The binder covered a patch on a dihydroorotate dehydrogenase sequence from Planctomycetota, made up of one face of a helix, the neighboring strands and a loop rich in basic residues. Hydrophobic side chains lay toward the middle of this patch, with charged ones around its rim.

Target sequence: MSVLIVGGDHLGSIPKELDKIGVNDIKHLAGRSNQKMRNSIPESMDFIIVLCDYVNHNLSHKIKEYASLKEIPVVYAKRSWSSIYQKIKDNQCQLKKKGLLFPLN

Starting binder, a minibinder of 89 residues: HPYESFFGYKFEGGNYSPASRFSLGVSLVLLDMALNGDAEGAMEFAQEHREELMQEFEEDPELADDREFLRDIMMNFAEDDEVEDFFNQ

Computed backbone of the complex, before any changes:
């Protein structure tokens, strides 16, 4: 399962925790990222996480427009694993309707 | 064409899509190409539209946020000096 994470300057343990729930293809768009997407695996994004406490409104607004055009679901969370996990869990029915299944307890 | 929905009026006979500005439409196409691993195609597409983009940015200071977004997207798939050259011709 593939995710685009938008916002934050670093992700800490978030990629490791996402891997545990079946999200193992992670791209990060931080607005001033030092990591390039040149070697990205050519896969469609299954969903987007916007880190609303670490993103400017210009970037967030334009990513929302991209997601709308691509019909990709967006999850809004704080930059913490507990917030991301809770928001995925809270939106699990909507994500499941898009064909996204998470191994949550 | 897979990118026509990003441009609105310029692709659909004068009606804008949700990406109602040309510069935003270009930026969203570049983002999509980069996310699919096509950095070379993304640079070619950006260069193809460069003259029109720079003219719009020069003529309309309200596009400053769109210009910043385009730069940020290009920084994700091109070398820093390539991006600088694109904007500073």
């Amino acid at each position: 399962m593939s995710v685009l994470i938008v916002g934050g300057d670093h992700l800490g343990s978030i990629p490791k925790e996402l891997d545990k729930i079946g999200v193992n293809d992670i791209k990060h768009l931080a607005g001033r990222s030092n990591q390039k997407m040149r070697n990205s695996i050519p896969e469609s994004m299954d969903f987007i996480i916007v880190l609303c406490d670490y993103v400017n409104h210009n970037l967030s607004h334009k990513i929302k427009e991209y997601a709308s055009l691509k019909e990709i679901p967006v999850v809004y969370a704080k930059r913490s694993w507990s917030s991301i996990y809770q928001k995925i869990k809270d939106n699990q029915c909507q994500l499941k309707k898009k064909g996204l299944l998470f191994p949550l307890n | 064409h897979p990118y026509e929905s990003f441009f609105g009026y310029k692709f659909e006979g004068g009606n804008y899509s949700p990406a109602s500005r040309f510069s935003l439409g270009v930026s969203l196409v570049l983002l999509d190409m980069a996310l699919n691993g096509d950095a070379e195609g993304a640079m070619e597409f950006a260069q193809e539209h460069r003259e029109e983009l720079m003219q719009e940015f020069e003529e309309d200071p309200e596009l400053a946020d769109d210009r910043e977004f385009l730069r940020d997207i290009m920084m994700n798939f091109a070398e820093d000096d390539e991006v600088e050259d694109f904007f500073n011709q």

All structures and changes in binding described here came from computation, not experiment. Each variant was compared with the parent sequence, meaning the best design up to that point. At the start, the binder's first helix laid Leu28, Leu31, Asp32 and Leu35 around target Tyr66, while its third helix ran from target Asn58 and Leu59 to the loop bearing target Lys36, Met37 and Arg38.

Ala39Val changed a residue in the binder's second helix that only grazed target Arg38. The variant was a better predicted binder and became the parent sequence. Valine packed against Arg38, and binder Asp32 added packing against target Lys70. An arginine has a hydrocarbon stem beneath its charged tip, and valine's two extra methyl groups probably reached it better.

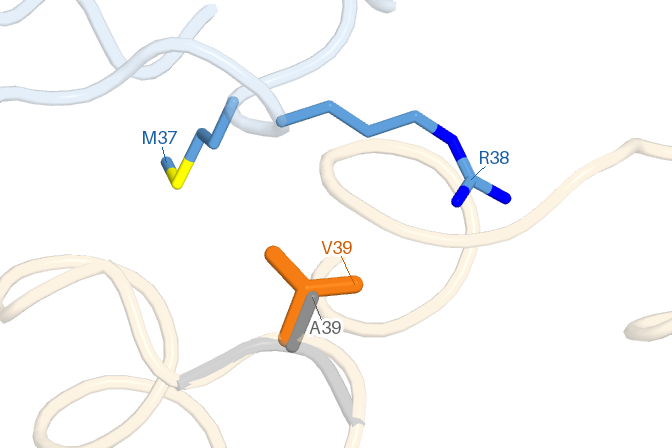
Binder edit Ala39Val beside target Met37 and Arg38, with the old side chain in gray, the new one in orange and target residues in blue. Each close-up shows one of several predicted models, with close polar atoms joined by dashes; the text follows the consensus of the predictions, so the two can differ.

Leu31Lys/Glu79Asp altered a leucine resting on target Tyr66 and a loop glutamate that formed a salt bridge with target Arg38. The result was a large predicted loss, with no reliable model of the complex. Lysine may have brought a charge into a hydrophobic contact, or the shorter aspartate may have fallen short of the arginine; the pair did not separate these effects.

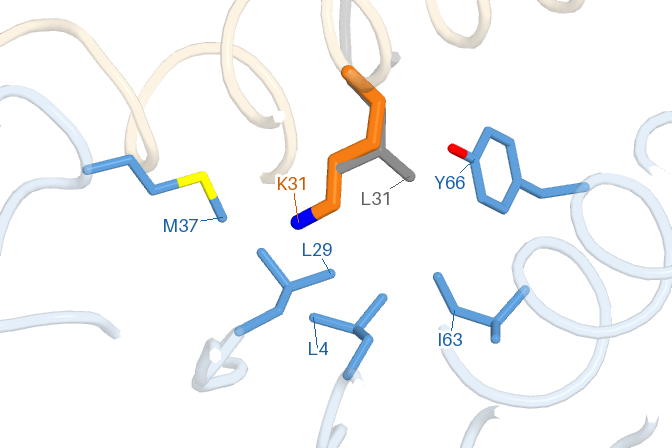
Leu31Lys, overlaid on the earlier pose, with target Leu4, Leu29, Met37, Ile63 and Tyr66.

In Leu28Asp/Val39Trp, the outgoing leucine had contacted target Tyr66 and the valine target Arg38. This variant was expected to be a much weaker binder, and its placement was uncertain. Aspartate is costly to shield from water, and tryptophan could have overfilled a space that suited valine. Either might have been responsible.

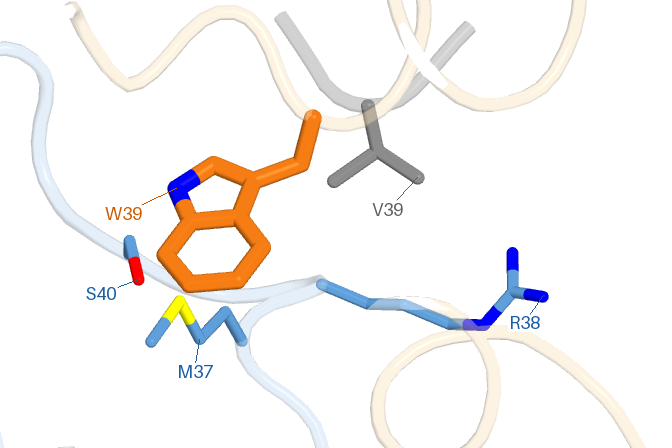
Val39Trp, overlaid on the earlier pose, with target Met37, Arg38 and Ser40.

Phe7Leu fell in a loop near the binder's N-terminus, where the phenylalanine had no lasting contact with the target. Predicted binding was about the same, and the edit was not kept. Leucine also stayed clear of the target. Neighboring Phe6 picked up contacts with target Tyr66, Leu69 and Lys70, apparently to little benefit.

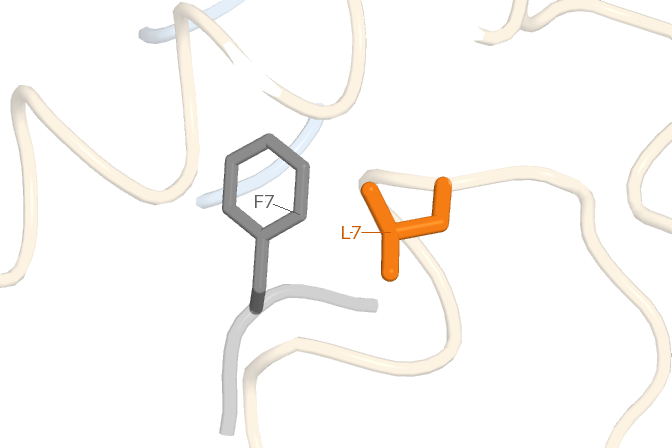
Phe7Leu, with the old binder overlaid on the new pose and no target residue near enough to draw.

Phe6Tyr/Asp32Glu combined two conservative edits. Phe6 had no consistent target contact in the parent sequence, whereas Asp32 touched both target Tyr66 and Lys70, with a hydrogen bond to the first and a salt bridge to the second. The pair made a far poorer predicted binder, lacking a dependable pose. Glutamate keeps the charge but extends it by one carbon, which may have spoiled that double interaction, although the tyrosine could not be ruled out.

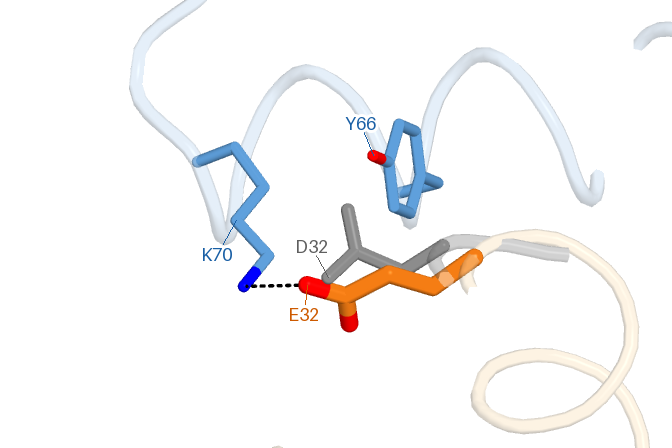
Asp32Glu with target Tyr66 and Lys70.

Phe6Tyr/Leu35Lys joined the same loop edit to one at a leucine nestled among target Leu4, Lys27, Met37 and Tyr66. A large predicted loss followed, and the binder could not be placed with confidence. A positive charge in this mostly hydrophobic hollow, close to a target lysine, was a plausible cause. Phe6Tyr was never tried alone, however, so its share remained unknown.

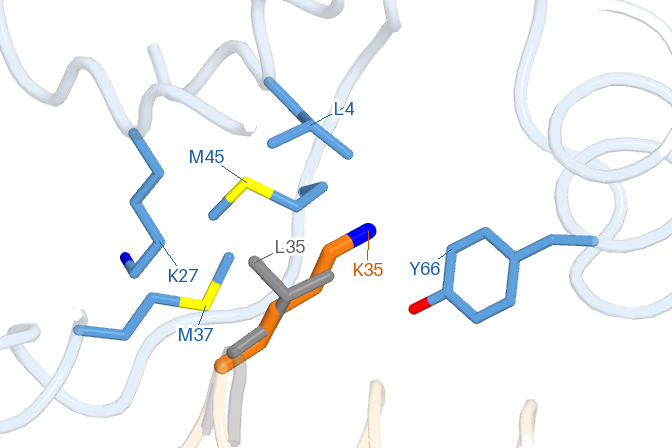
Leu35Lys, overlaid on the earlier pose, with target Leu4, Lys27, Met37, Met45 and Tyr66.

Leu24Asn/Leu31Ile replaced two leucines of the first helix, which lay against target Lys62 and Tyr66, respectively. The variant was expected to be a weaker binder. Asn24 formed hydrogen bonds to target Lys62 and Glu65, and Ile31 still touched Tyr66, but the pose shifted. Binder Phe6 and Leu35 gained contacts, while packing was lost between binder Asp32, Asp65 and Ile73 and target Lys70, Asn58 and Leu29, respectively. Exposed hydrogen bonds compete with water, and these probably could not repay the disturbed fit, whichever edit caused it.

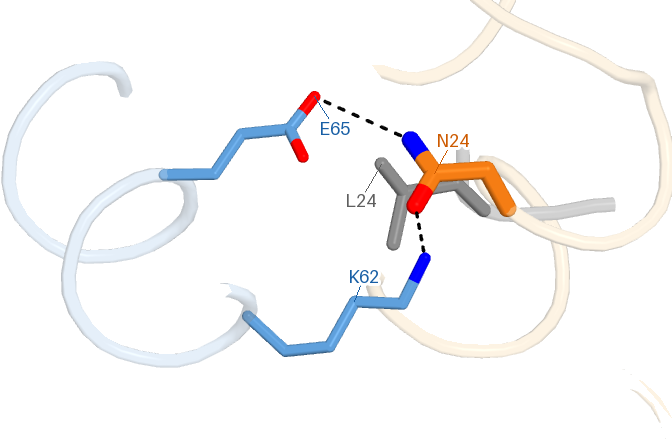
Leu24Asn with target Lys62 and Glu65.

Phe69Tyr added a hydroxyl to a ring in the third helix that sat against target Leu59 and Lys62. That one oxygen brought a large predicted loss and left no trustworthy pose. The site seemed to need a close, nonpolar fit, with perhaps neither room nor a hydrogen-bonding partner for the hydroxyl.

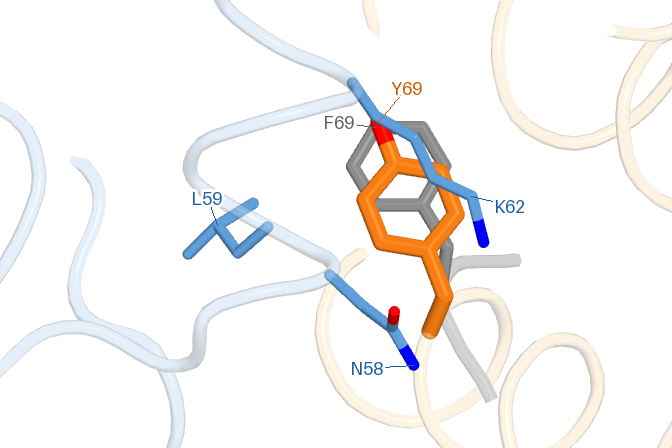
Phe69Tyr with target Asn58, Leu59 and Lys62.

Ala34Glu changed a residue of the first helix that just brushed target Met37 and Ser40. It gave a much poorer predicted binder, with no well-defined complex. Such light contacts did not explain the size of the effect. The alanine may have occupied a tight space, against the target or within the binder, that could not take a long, charged side chain.

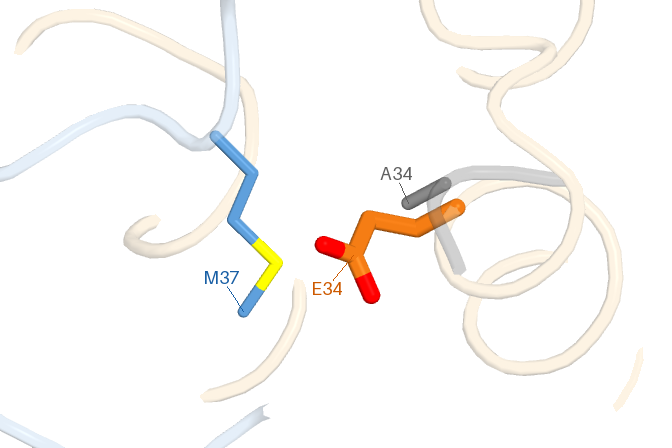
Ala34Glu with target Met37.

Leu28Phe enlarged a side chain whose only target partner was Tyr66. This was a predicted gain, and the variant, which retained Val39, became the parent sequence. The ring spread across target Lys62, Glu65, Tyr66 and Leu69. Binder Phe6 and Phe69 gained contacts with target Leu69 and Ile63, respectively, though Asp32 lost some packing. A broad nonpolar side chain probably covered this helical face more fully, which would also fit the earlier result with aspartate here.

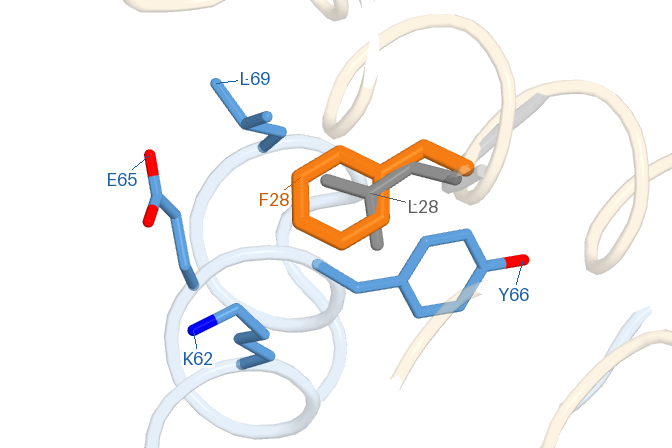
Leu28Phe with target Lys62, Glu65, Tyr66 and Leu69.

Asn76Tyr replaced a residue of the third helix that touched target Leu29 and Met37 and hydrogen-bonded to the backbone of target Ala30. Predicted binding hardly moved, so the parent sequence stood. Tyrosine lay against target His28 and Leu29 without that hydrogen bond, and binder Phe6, Phe28 and Leu35 each lost a contact. The new packing seemed roughly to offset what was given up.

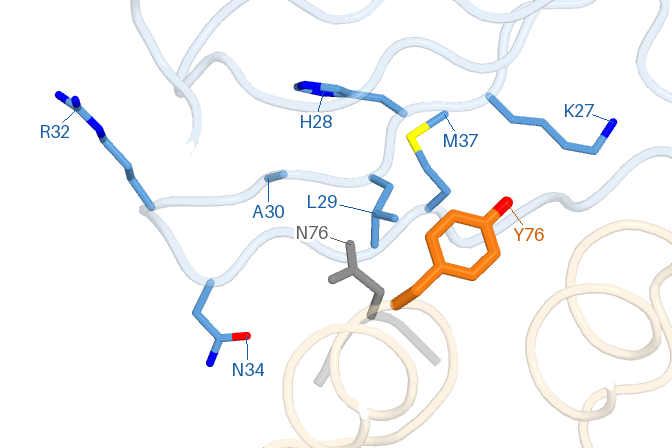
Asn76Tyr with target Lys27, His28, Leu29, Ala30, Arg32, Asn34 and Met37.

Gly25Met/Ala78Phe edited a glycine in the first helix that had no regular target contact and a loop alanine that lightly touched target Arg38. The variant was expected to be a stronger binder, and both edits passed into the parent sequence. Met25 stayed off the target, and Phe78 made a backbone hydrogen bond to target Lys36. Binder Phe77 now packed against target Met37 and Asp32 against Tyr66, while Phe6 left target Leu69. Replacing glycine may have steadied the helix, or phenylalanine may have settled the loop; neither edit could be credited alone.

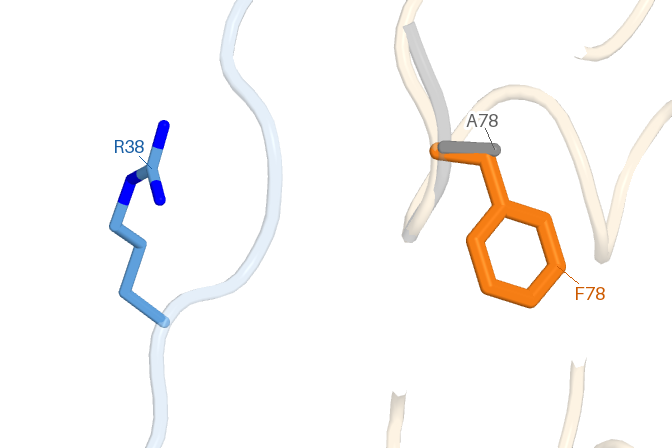
Ala78Phe with target Arg38.

Arg21Lys/Leu35Tyr changed an arginine lying near the like charge of target Lys62, along with the leucine contacting target Leu4, Met37 and Tyr66. The outcome was a large predicted loss. Lys21 made no stable contact, and Tyr35 touched target Leu4, Lys27, Met37 and Met45 but not Tyr66. The binder's N-terminal loop gained contacts, yet Phe28 and Asp32 lost packing and binder Asp66 lost its salt bridge to target Lys62. The bulkier tyrosine may have pried the binder from its seat, though its effect was not isolated.

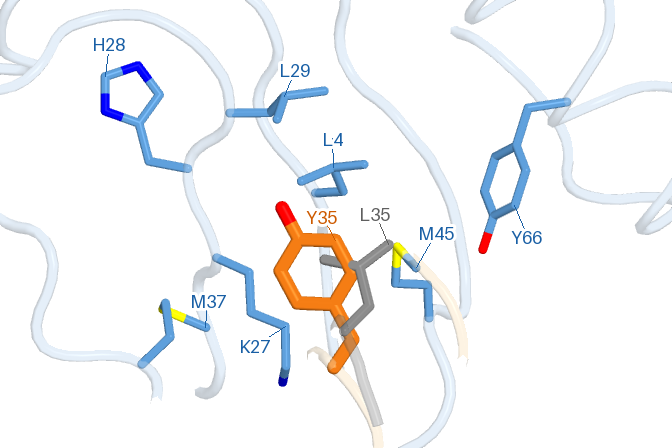
Leu35Tyr with target Leu4, Lys27, His28, Leu29, Met37, Met45 and Tyr66.

Leu31Gln put an amide in place of the leucine that now touched target Leu29 as well as Tyr66. The variant was a far poorer predicted binder, and no convincing pose emerged. Glutamine is close to leucine in size, so burying a polar group among hydrophobic neighbors was the likely problem.

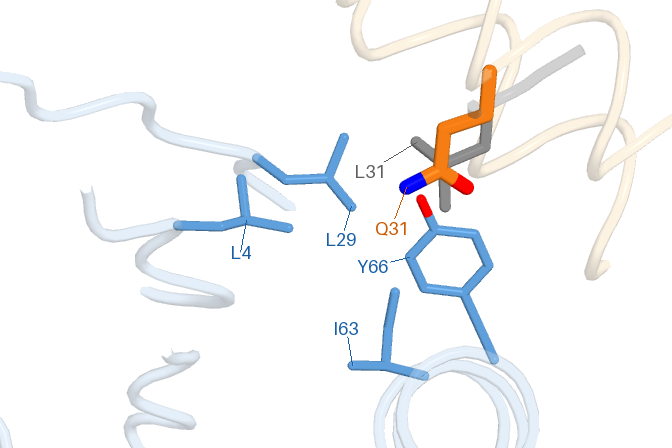
Leu31Gln, overlaid on the earlier pose, with target Leu4, Leu29, Ile63 and Tyr66.

Glu52Arg reversed a charge in the second helix, at a position with no persistent target contact. Predicted binding was essentially unchanged, and the edit was dropped. Arginine found no partner either, presumably because it lay too far from the interface.

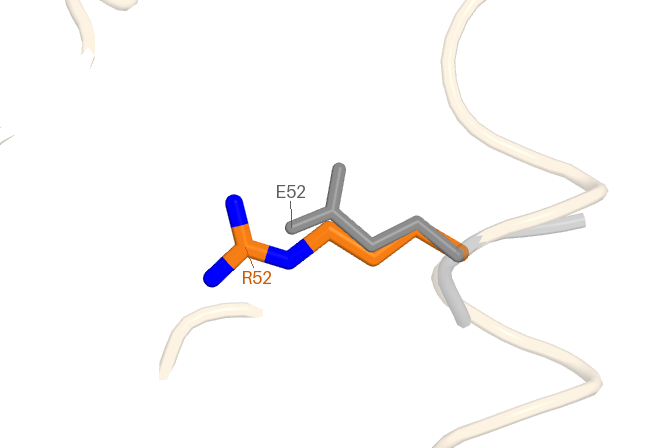
Glu52Arg, with no target residue near enough to draw.

Leu31Trp placed a large aromatic ring where leucine met target Leu29 and Tyr66. This variant was expected to be a much weaker binder and had no reliable pose. Tryptophan was probably too bulky. Taken with the lysine, isoleucine and glutamine variants, it suggested a site sensitive to both polarity and shape.

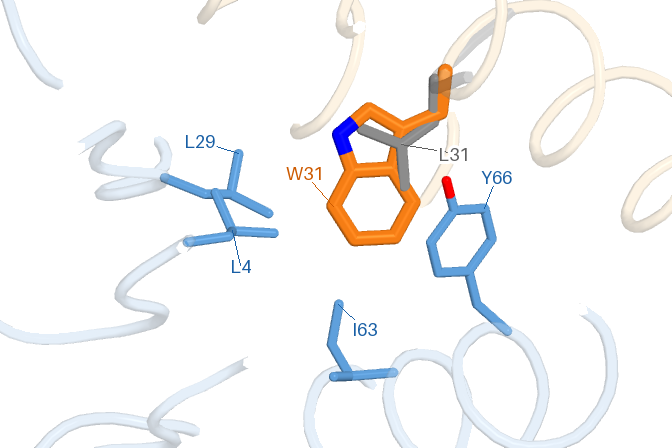
Leu31Trp with target Leu4, Leu29, Ile63 and Tyr66.

Phe7Asp swapped a loop ring that now skimmed target Lys70 for a small acid. There was no appreciable predicted gain or loss, and the parent sequence was retained. Aspartate formed no lasting contact, even with that lysine. Like the leucine edit, this suggested that the position contributed little.

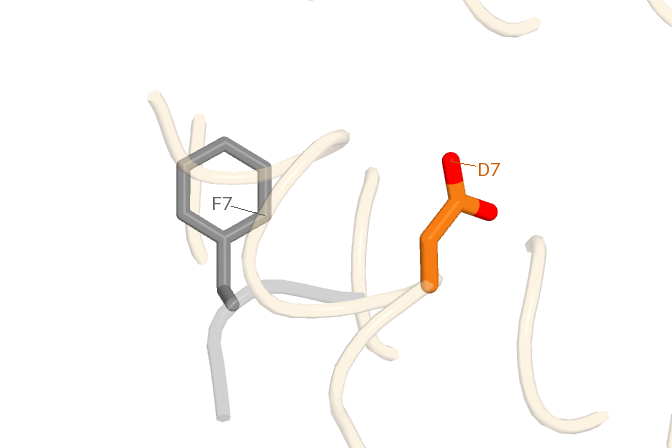
Phe7Asp, with the old binder overlaid on the new pose and no target residue near enough to draw.

Phe69Val/Phe77Val shrank two rings in the third helix, the first contacting target Leu59, Lys62 and Ile63 and the second target Met37. Together they produced a large predicted loss. Val69 touched target Asn58, Leu59 and Lys62 but no longer Ile63, and Val77 made only a backbone hydrogen bond to target Arg38. Binder Phe11, Glu12 and Leu31 gained contacts, but Asp32 and Ile73 lost packing. The valines probably left hydrophobic space unfilled, at one position or both.

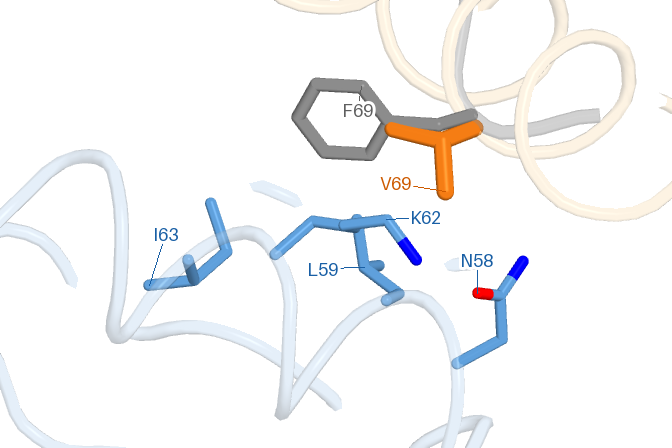
Phe69Val with target Asn58, Leu59, Lys62 and Ile63.

Leu35Pro/Asp65Asn altered the leucine on target Leu4, Met37 and Tyr66, and an aspartate that lay against target Asn58 and shared a backbone hydrogen bond with it. The variant was a much poorer predicted binder, without a credible pose. Proline both removes leucine's reach and disrupts helical hydrogen bonding, making it the likelier cause, although the loss of aspartate's charge may have contributed.

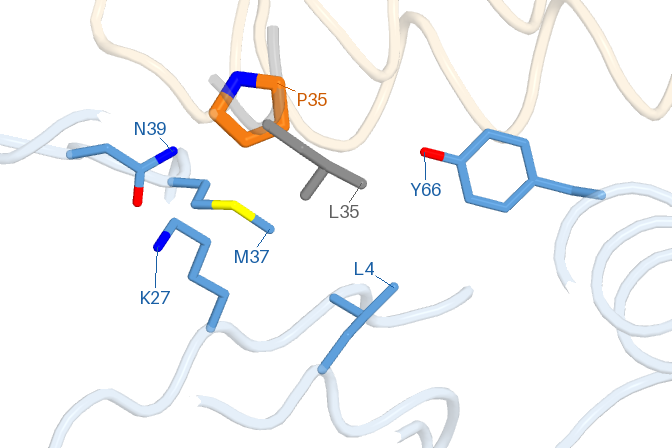
Leu35Pro, overlaid on the earlier pose, with target Leu4, Lys27, Met37, Asn39 and Tyr66.

The best design overall carried Gly25Met/Leu28Phe/Ala39Val/Ala78Phe. It was a far better predicted binder than the starting design, and its interface was modelled with confidence.

Final binder: HPYESFFGYKFEGGNYSPASRFSLMVSFVLLDMALNGDVEGAMEFAQEHREELMQEFEEDPELADDREFLRDIMMNFFEDDEVEDFFNQ

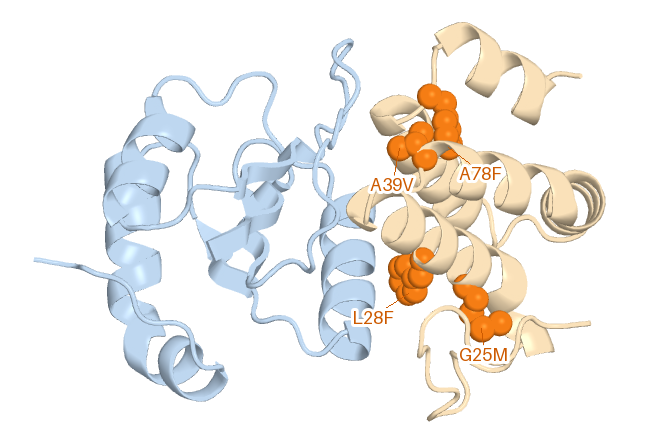
The whole final complex, with the target in pale blue, the binder in pale orange and side chains that differ from the start as orange spheres.

For this target, the predictions favored a closely fitted hydrophobic center around its Tyr66. On the binder, that meant a broad aromatic ring at position 28, leucines at 31 and 35 reaching toward target Leu29, Leu4 and Met37, and phenylalanine at 69 against target Leu59, Lys62 and Ile63. Binder Leu24, Ile73 and Phe77 extended the packing, and valine was preferred to alanine at 39. Around the rim, the favored design paired binder Asp32, Asp66 and Asp80 with target Lys70, Lys62 and Lys36, respectively, and made backbone hydrogen bonds to the target's basic loop. Met25 and Phe78 were supported only as a pair, while binder positions 7, 52 and 76 tolerated the edits tried.

The predictions most clearly disfavored a polar or oversized side chain at binder position 31, a hydroxyl on the ring at 69 and glutamate at 34. Paired edits also warned, less directly, against charge at 28, a longer acid at 32, charge, bulk or proline at 35, tryptophan at 39 and small side chains at 69 and 77.